Interviewer: A lone methionine stands out among the leucines and charged residues of this site on a metal-sensitive transcriptional regulator.

The target sequence is: MTSSTKKTQDKTQLPRPNRDLLIKRLNRIVGQVSGITRMVEEEKYSGDILNQVAAARSALDALGLILLEQQTQDCIAQALKSGQGDEAAAQLMQVVKKVRG

The starting minibinder, 93 residues long, is: SIIDLLFILAEILRAINAAEDIFEDYLDGEGDLEEARRAFDDFNERMAAARGKLLQFKNSDDPSERSVFQNFFSAYEDQYRAVHELIDEVLAS

Predicted starting complex, target first:
């Protein structure tokens, strides 16, 4: 209980494989946003810019699904430890509402 | 049980995320068509199996299981359709 020290400013609690995947997706999203910046600077047509904006939004949505998968796995682990699946499912439903947007 | 339902939901999300990763790489020019076709076949098999298991909870006697089913099934059907349409578009081109 008192030996837990991973509470200070650690933004990621993700397994290492999922961590690498999230970073890869974030780097792709950064590139997409940078590309949008260049299109605005080059005065591309708004329709072409909007297509790239939609792609960036879709990439962020896909990132959300990866995080939801991790949260679901965490809920399963909690439910197996506690034997209280209903509580774990209720917690998961709160996260699902955040992602469905 | 509710825990069984949670495992099914995790498998569905895993299948969606695996498929999207491979198809996004293909659209970026980093994969080939055979890899994309294998990913699509794998996705369809995993989703069909998980969907069949998930549907067993539609009329569960347990209100918690029905509630979880209702919240997830609509969201998963929308995502399943969206991924399937993307894959069909990629493979048809």
């Amino acid at each position: 209980m008192t030996s837990s020290t991973k509470k200070t400013q650690d933004k990621t609690q993700l397994p290492r494989p999922n961590r690498d995947l999230l970073i890869k997706r974030l780097n792709r999203i950064v590139g997409q946003v940078s590309g949008i910046t260049r299109m605005v600077e080059e005065e591309k047509y708004s329709g072409d810019i909007l297509n790239q904006v939609a792609a960036a939004r879709s990439a962020l949505d896909a990132l959300g699904l990866i995080l939801l998968e991790q949260q679901t796995q965490d809920c399963i682990a909690q439910a197996l430890k506690s034997g209280q699946g209903d509580e774990a499912a209720a917690q998961l439903m709160q996260v699902v509402k955040k992602v469905r947007g | 049980s509710i825990i069984d339902l949670l495992f099914i939901l995790a498998e569905i999300l895993r299948a969606i995320n695996a498929a999207e990763d491979i198809f996004e790489d293909y659209l970026d020019g980093e994969g080939d068509l055979e890899e994309a076709r294998r990913a699509f076949d794998d996705f369809n098999e995993r989703m069909a199996a998980a969907r069949g298991k998930l549907l067993q909870f539609k009329n569960s006697d347990d209100p918690s299981e029905r509630s979880v089913f209702q919240n997830f099934f609509s969201a998963y059907e929308d995502q399943y359709r969206a991924v399937h349409e993307l894959i069909d578009e990629v493979l048809a081109s």

How do the two meet?

Designer: That methionine, target M93, lies against the binder's third helix. The binder's first helix runs from target L80 and I76, past L65, to R25 and R28. Every structure and outcome here comes from computational prediction, with no laboratory measurement behind it. Each trial edits the baseline, the best binder so far.

Interviewer: Does I16→F + F72→W improve recognition of the target?

Designer: No, predicted recognition worsens. Binder I16 only grazes target L65, as binder F72 does target M93, and the variant has no reliable placement. The larger rings may not fit, but neither can be blamed individually.

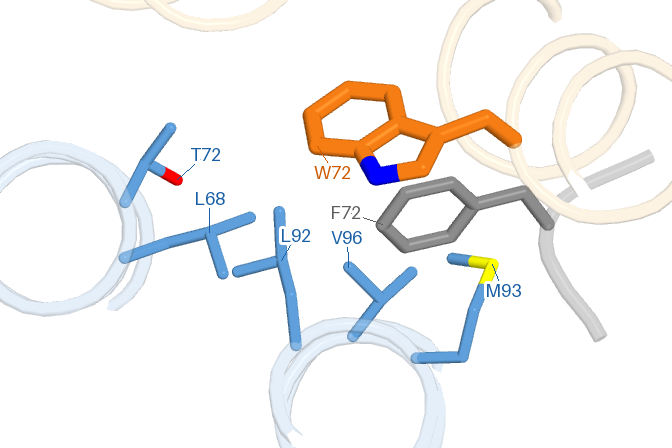
F72→W with target L68, T72, L92, M93 and V96, showing the old side chain in gray, the new in orange and target residues in blue. Each close-up shows one of several predicted models, with close polar atoms joined by dashes; only those that persist from model to model count as bonds in the text.

Interviewer: How does I3→R alter the way the binder recognises the target?

Designer: Modelled recognition worsens. Binder I3, early in the first helix, rests against target A79 and L80. With arginine, the arrangement of the complex becomes uncertain, probably because a charged group suits that nonpolar patch poorly.

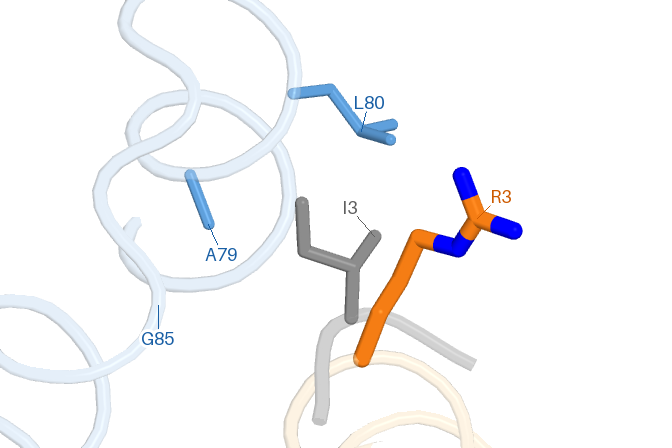
I3→R with target A79, L80 and G85.

Interviewer: Does binding rise after S64→D?

Designer: No, it is predicted to fall. Binder S64, on the third helix, touches target D86. Aspartate would put two negative charges together, which may explain why the variant cannot be placed with confidence.

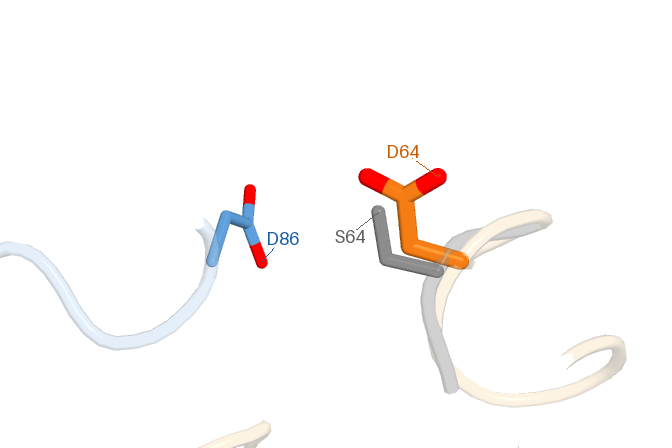
S64→D laid onto the baseline's pose, beside target D86.

Interviewer: Would I3→V + R14→M + D25→E count as affinity-maturing?

Designer: No, it erodes predicted affinity. In the baseline, binder I3 meets target A79 and L80, binder R14 meets target E69, and binder D25 forms a salt bridge with target K24. The variant has no dependable pose, so the cause is unresolved.

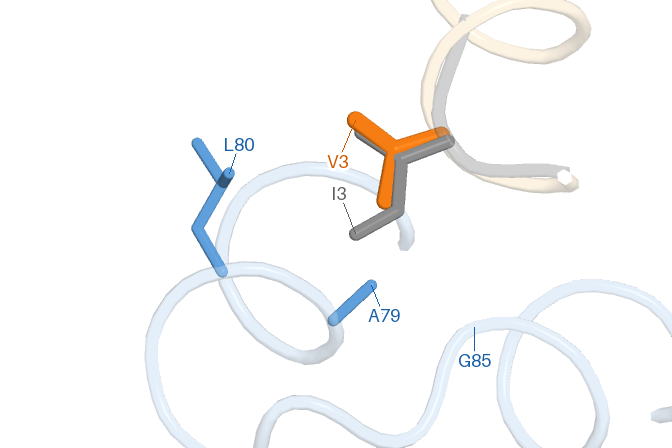
I3→V laid onto the baseline's pose, with target A79, L80 and G85.

Interviewer: Does A10→L confer better recognition?

Designer: Yes, predicted recognition improves greatly. On the binder's first helix, alanine scarcely reaches target T72 and I76, whereas leucine nestles against both and against Q73. The longer nonpolar side chain seems to fill an underused space. This becomes the baseline.

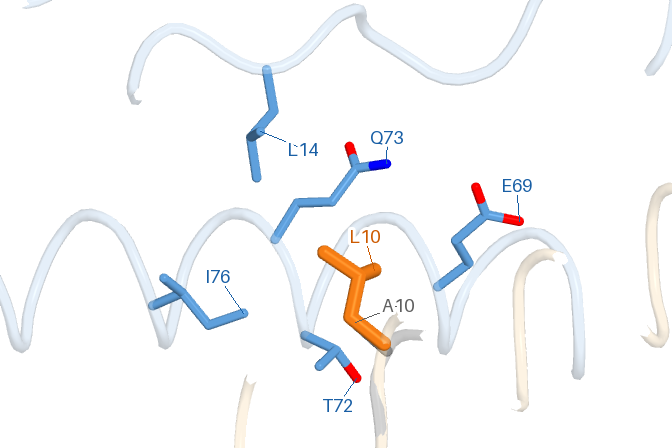
A10→L with target E69, T72, Q73 and I76.

Interviewer: What does E24→L do to recognition?

Designer: Recognition improves in the prediction. Binder E24, late in the first helix, forms a salt bridge with target R28. Leucine gives that up and lies against target R25 and R28. Arginine has a hydrocarbon stem beneath its charge, and covering it may be worth more than the ion pair. The edit is kept.

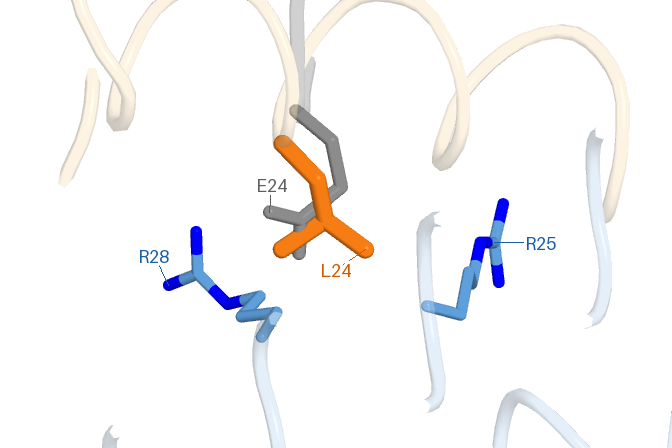
E24→L with target R25 and R28.

Interviewer: Is there a rise in binding after L9→F?

Designer: No, computed binding stays about flat. Binder L9 only brushes target M93, while phenylalanine reaches target L68, L92 and V96. Meanwhile, binder L6 loses target C75 and binder A75 loses target R100, so gains and losses may cancel. Leucine stays.

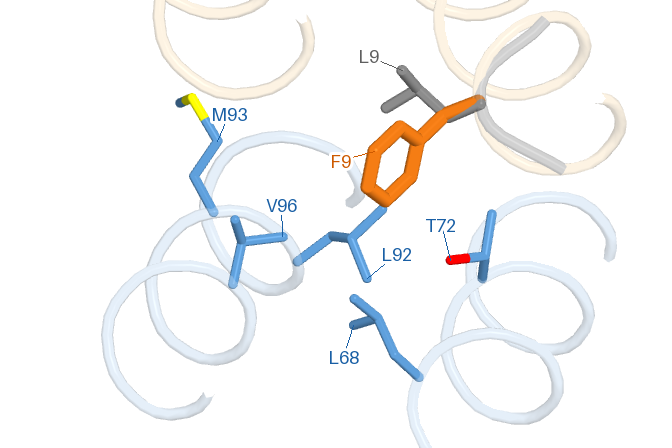
L9→F with target L68, L92, M93 and V96.

Interviewer: Would N17→M mature affinity?

Designer: No, expected affinity erodes sharply. Binder N17, midway along the first helix, hydrogen-bonds to target E69 and the backbone of target L65. Methionine touches target I66 and E69 but makes neither bond, suggesting that this spot needs a short polar side chain.

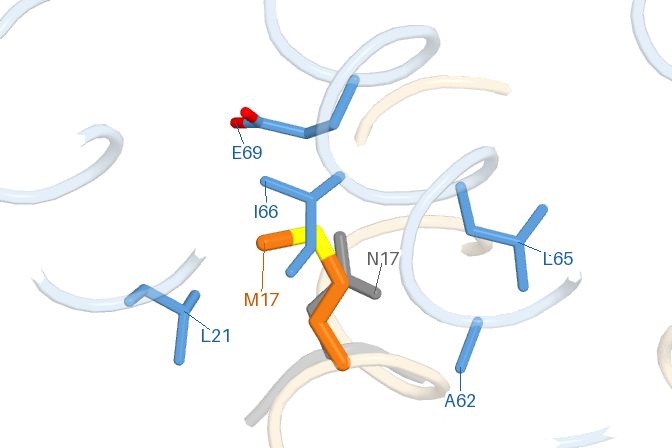
N17→M with target L65, I66 and E69.

Interviewer: Does I3→L + F7→R + L24→E improve recognition?

Designer: No, modelled recognition worsens. Binder L3 keeps target L80 but loses A79, and binder R7 hardly reaches target I76, where the phenylalanine rests. Binder E24 regains its salt bridge to target R28, but reverses an edit that helps on its own. That reversal plausibly contributes, though the shares are unknown.

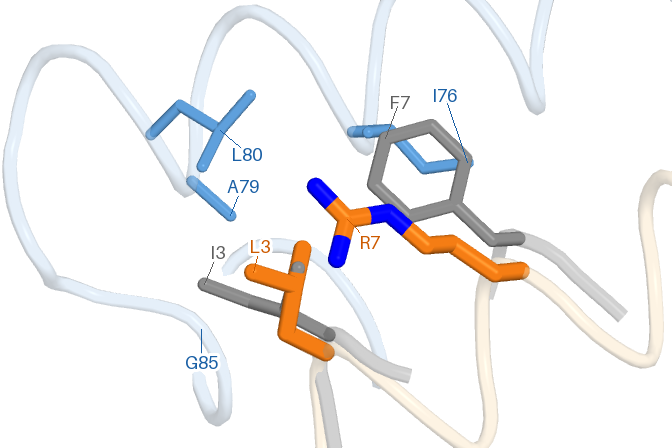
I3→L + F7→R with target I76, A79 and L80.

Interviewer: How does L6→Y + D62→K + S64→R affect recognition?

Designer: Predicted recognition becomes far worse. Binder L6 sits among target C75, I76 and A89, while binder D62, in a loop, and S64 lie near target D86. Positive charges there look sensible, yet no trustworthy pose emerges. Tyrosine may be too bulky for the leucine's niche, but its effect is not isolated.

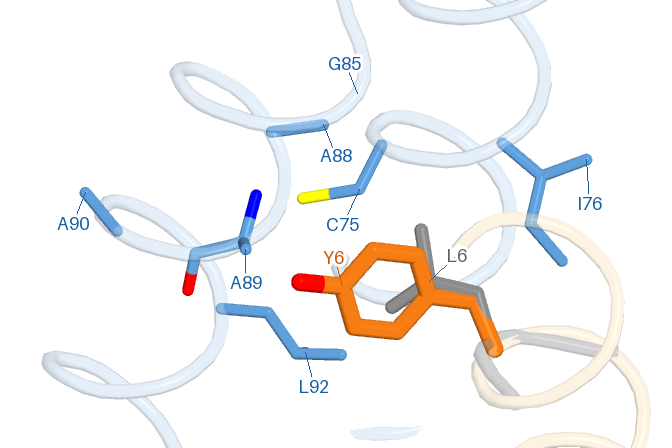
L6→Y with target C75, I76, A89 and L92.

Interviewer: Does binding go up with E20→R + F72→I?

Designer: Yes, predicted binding rises. Binder position 20 trades a salt bridge with target R25 for hydrogen bonds to target S58, including its backbone, and packing against L65. Binder I72 settles on target M93, where phenylalanine has no steady contact. Nearby, binder D21 pairs with target R25, and binder L24 loses its arginine contacts. Either edit could drive the gain, and both carry forward.

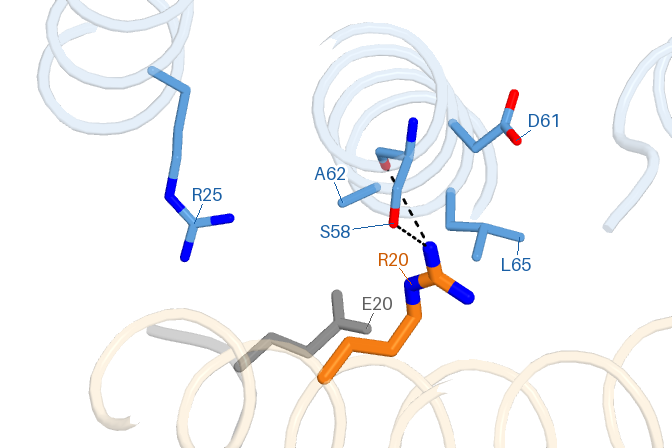
E20→R with target R25, S58, A62 and L65.

Interviewer: Is D28→E an affinity-maturing edit?

Designer: No, computed affinity is essentially flat. Either acid at this end of the binder's first helix forms a salt bridge with target R28, although glutamate loses the accompanying packing. The shared charge seems sufficient, and aspartate remains.

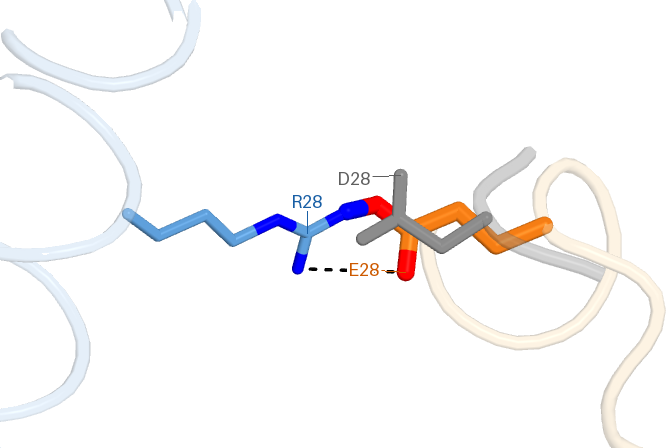
D28→E with target R28.

Interviewer: Does I2→K + L13→P give improved recognition?

Designer: No, predicted recognition worsens severely. Binder I2 touches target G85, and binder L13 lies against target L68 and E69. The variant cannot be reliably positioned. Proline lacks the backbone hydrogen that a helix needs, making it the likelier culprit, though lysine may contribute.

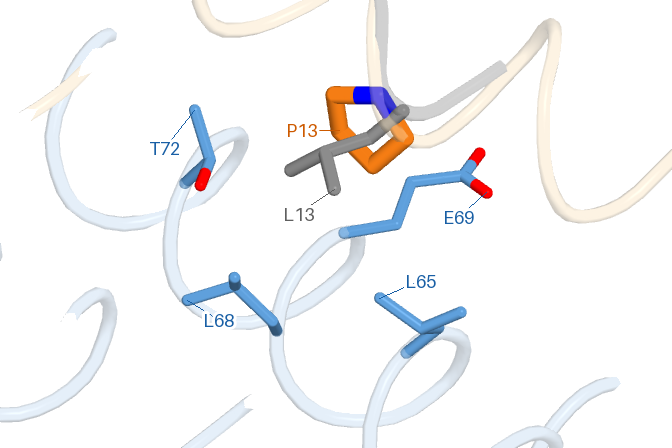
L13→P laid onto the baseline's pose, with target L65, L68, E69 and T72.

Interviewer: How does recognition respond to D21→S + Q79→F + I87→Y?

Designer: It is predicted to improve. On the third helix, binder Q79 touches only target L65, while phenylalanine also reaches the target's tail at V99, R100 and G101. Binder S21 replaces a salt bridge to target R25 with a hydrogen bond, and binder position 87 makes no steady contact either way. Binder D78 loses its salt bridge to target R100. The ring's wider reach is a plausible but unseparated cause, and all three edits join the baseline.

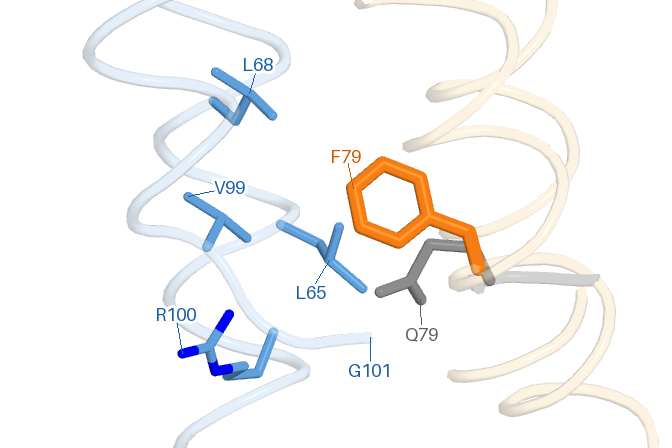
Q79→F with target L65, V99, R100 and G101.

Interviewer: Does binding increase after F79→H?

Designer: No, modelled binding stays roughly level. Histidine touches the same target residues and adds a hydrogen bond to the backbone of V99, while binder R20 loses target A62. Either flat ring apparently serves, and the baseline keeps phenylalanine.

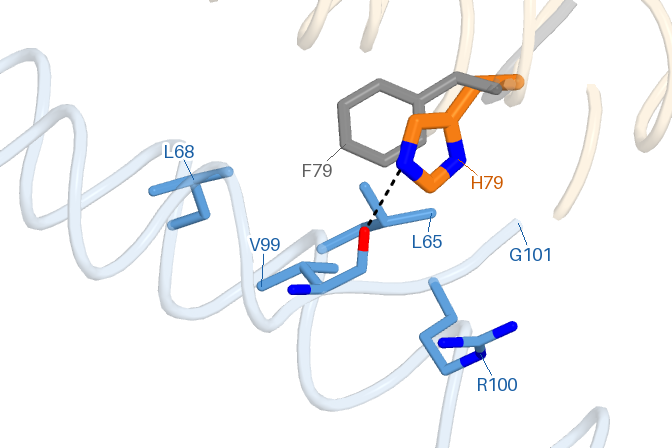
F79→H with target L65, V99, R100 and G101.

Interviewer: Would L13→H be considered affinity-maturing?

Designer: No, it erodes predicted affinity steeply. Histidine keeps target L68 and exchanges contact with E69 for a hydrogen bond to T72. The pose shifts, with binder R20 leaving target A62 and binder V68 leaving target M93. A polar ring probably fits this central position badly, despite its new bond.

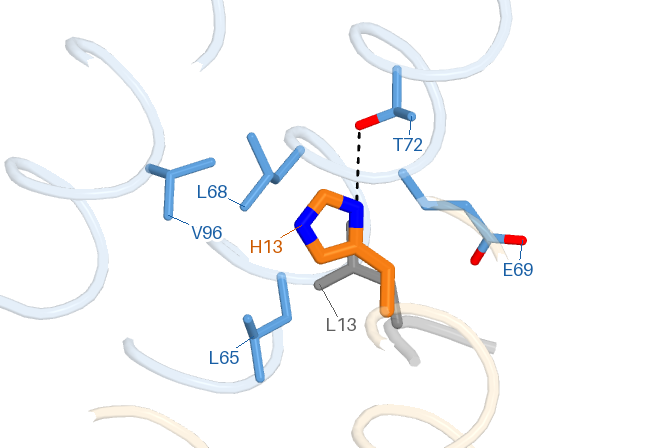
L13→H with target L68, E69 and T72.

Interviewer: Does R14→E improve recognition of the target?

Designer: No, computed recognition is about the same. Binder R14 forms a salt bridge with target E69, and glutamate keeps the contact while bringing like charges together. The contacts do not explain why that is tolerated. Arginine stays.

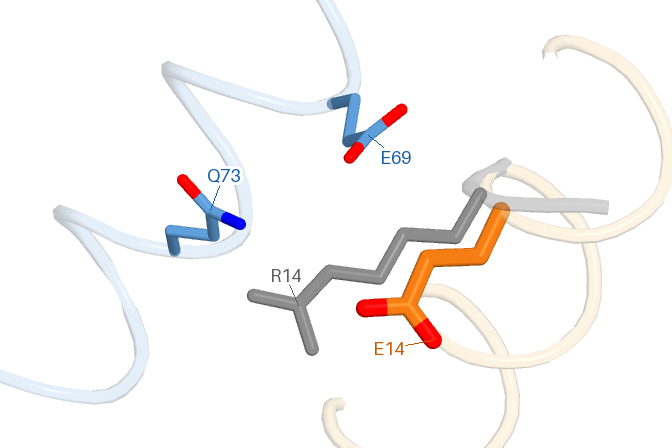
R14→E with target E69 and Q73.

Interviewer: How does F7→E + N71→E change recognition?

Designer: Predicted recognition is essentially unchanged. Binder E7 still leans on target I76, and binder E71 keeps target M93 while adding a salt bridge to K97. Binder L6 loses target C75. The edits may be individually neutral or may offset each other, and neither is kept.

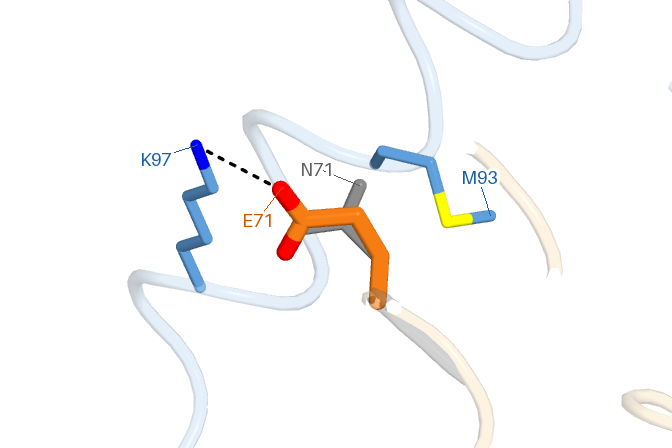
N71→E with target M93 and K97.

Interviewer: Does binding rise after E30→W?

Designer: No, it is expected to stay about flat. Neither residue at this binder loop position makes steady contact with the target, so the large ring presumably has nothing to hold. The baseline stands.

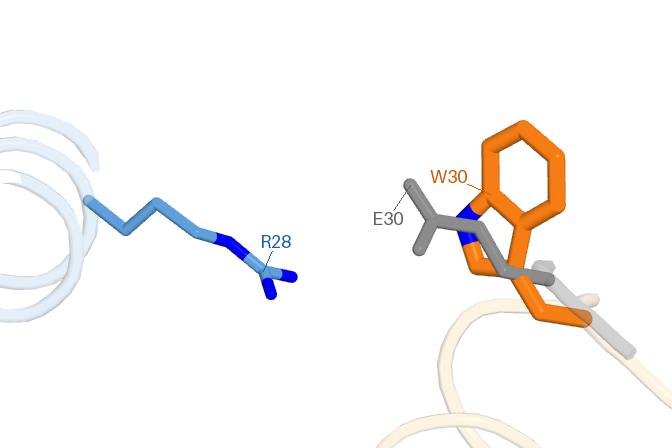
E30→W with target R28.

Interviewer: Which design comes out best overall?

Designer: The one carrying A10→L + E20→R + D21→S + E24→L + F72→I + Q79→F + I87→Y. It ranks far above the start, and its predicted interface is confident.

Its sequence is: SIIDLLFILLEILRAINAARSIFLDYLDGEGDLEEARRAFDDFNERMAAARGKLLQFKNSDDPSERSVFQNIFSAYEDFYRAVHELYDEVLAS

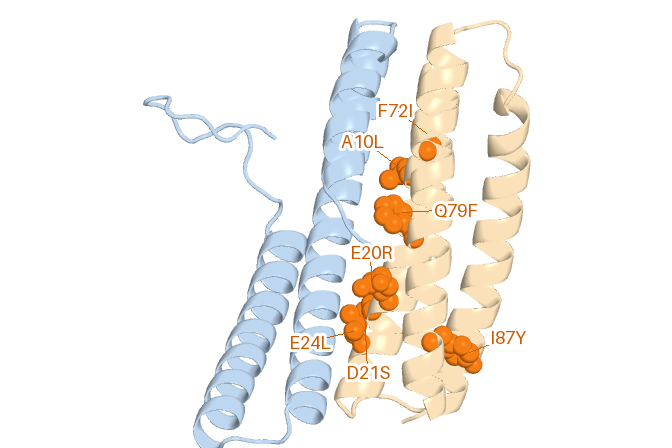
The whole final complex, with the target pale blue, the binder pale orange and side chains that differ from the start as orange spheres.

Interviewer: What does this target want from a binder?

Designer: The predictions favor a nonpolar stripe along the binder's first helix: I3 against target A79 and L80, L6 against target C75, I76 and A89, L10 against target T72 and I76, and L13 against target L68. Beyond that stripe, they favor the hydrogen bonds of binder N17. Binder R20 reaches target S58, while binder S21 and D28 meet target R25 and R28. Leucine is preferred to glutamate at binder position 24, although its contacts do not persist.

On the third helix, the favored design puts isoleucine at 72 against target M93 and a ring at 79 against the target's tail. Like R20 and S21, these arrive in combined edits, so their individual worth is less certain.

The predictions disfavor arginine at binder position 3, histidine or probably proline at 13, methionine at 17, and aspartate at 64 beside target D86. Extra bulk at 6, 16 or 72 is suspect too, though only from combined edits. An added contact appears to help mainly when it leaves the central packing and hydrogen bonds in place.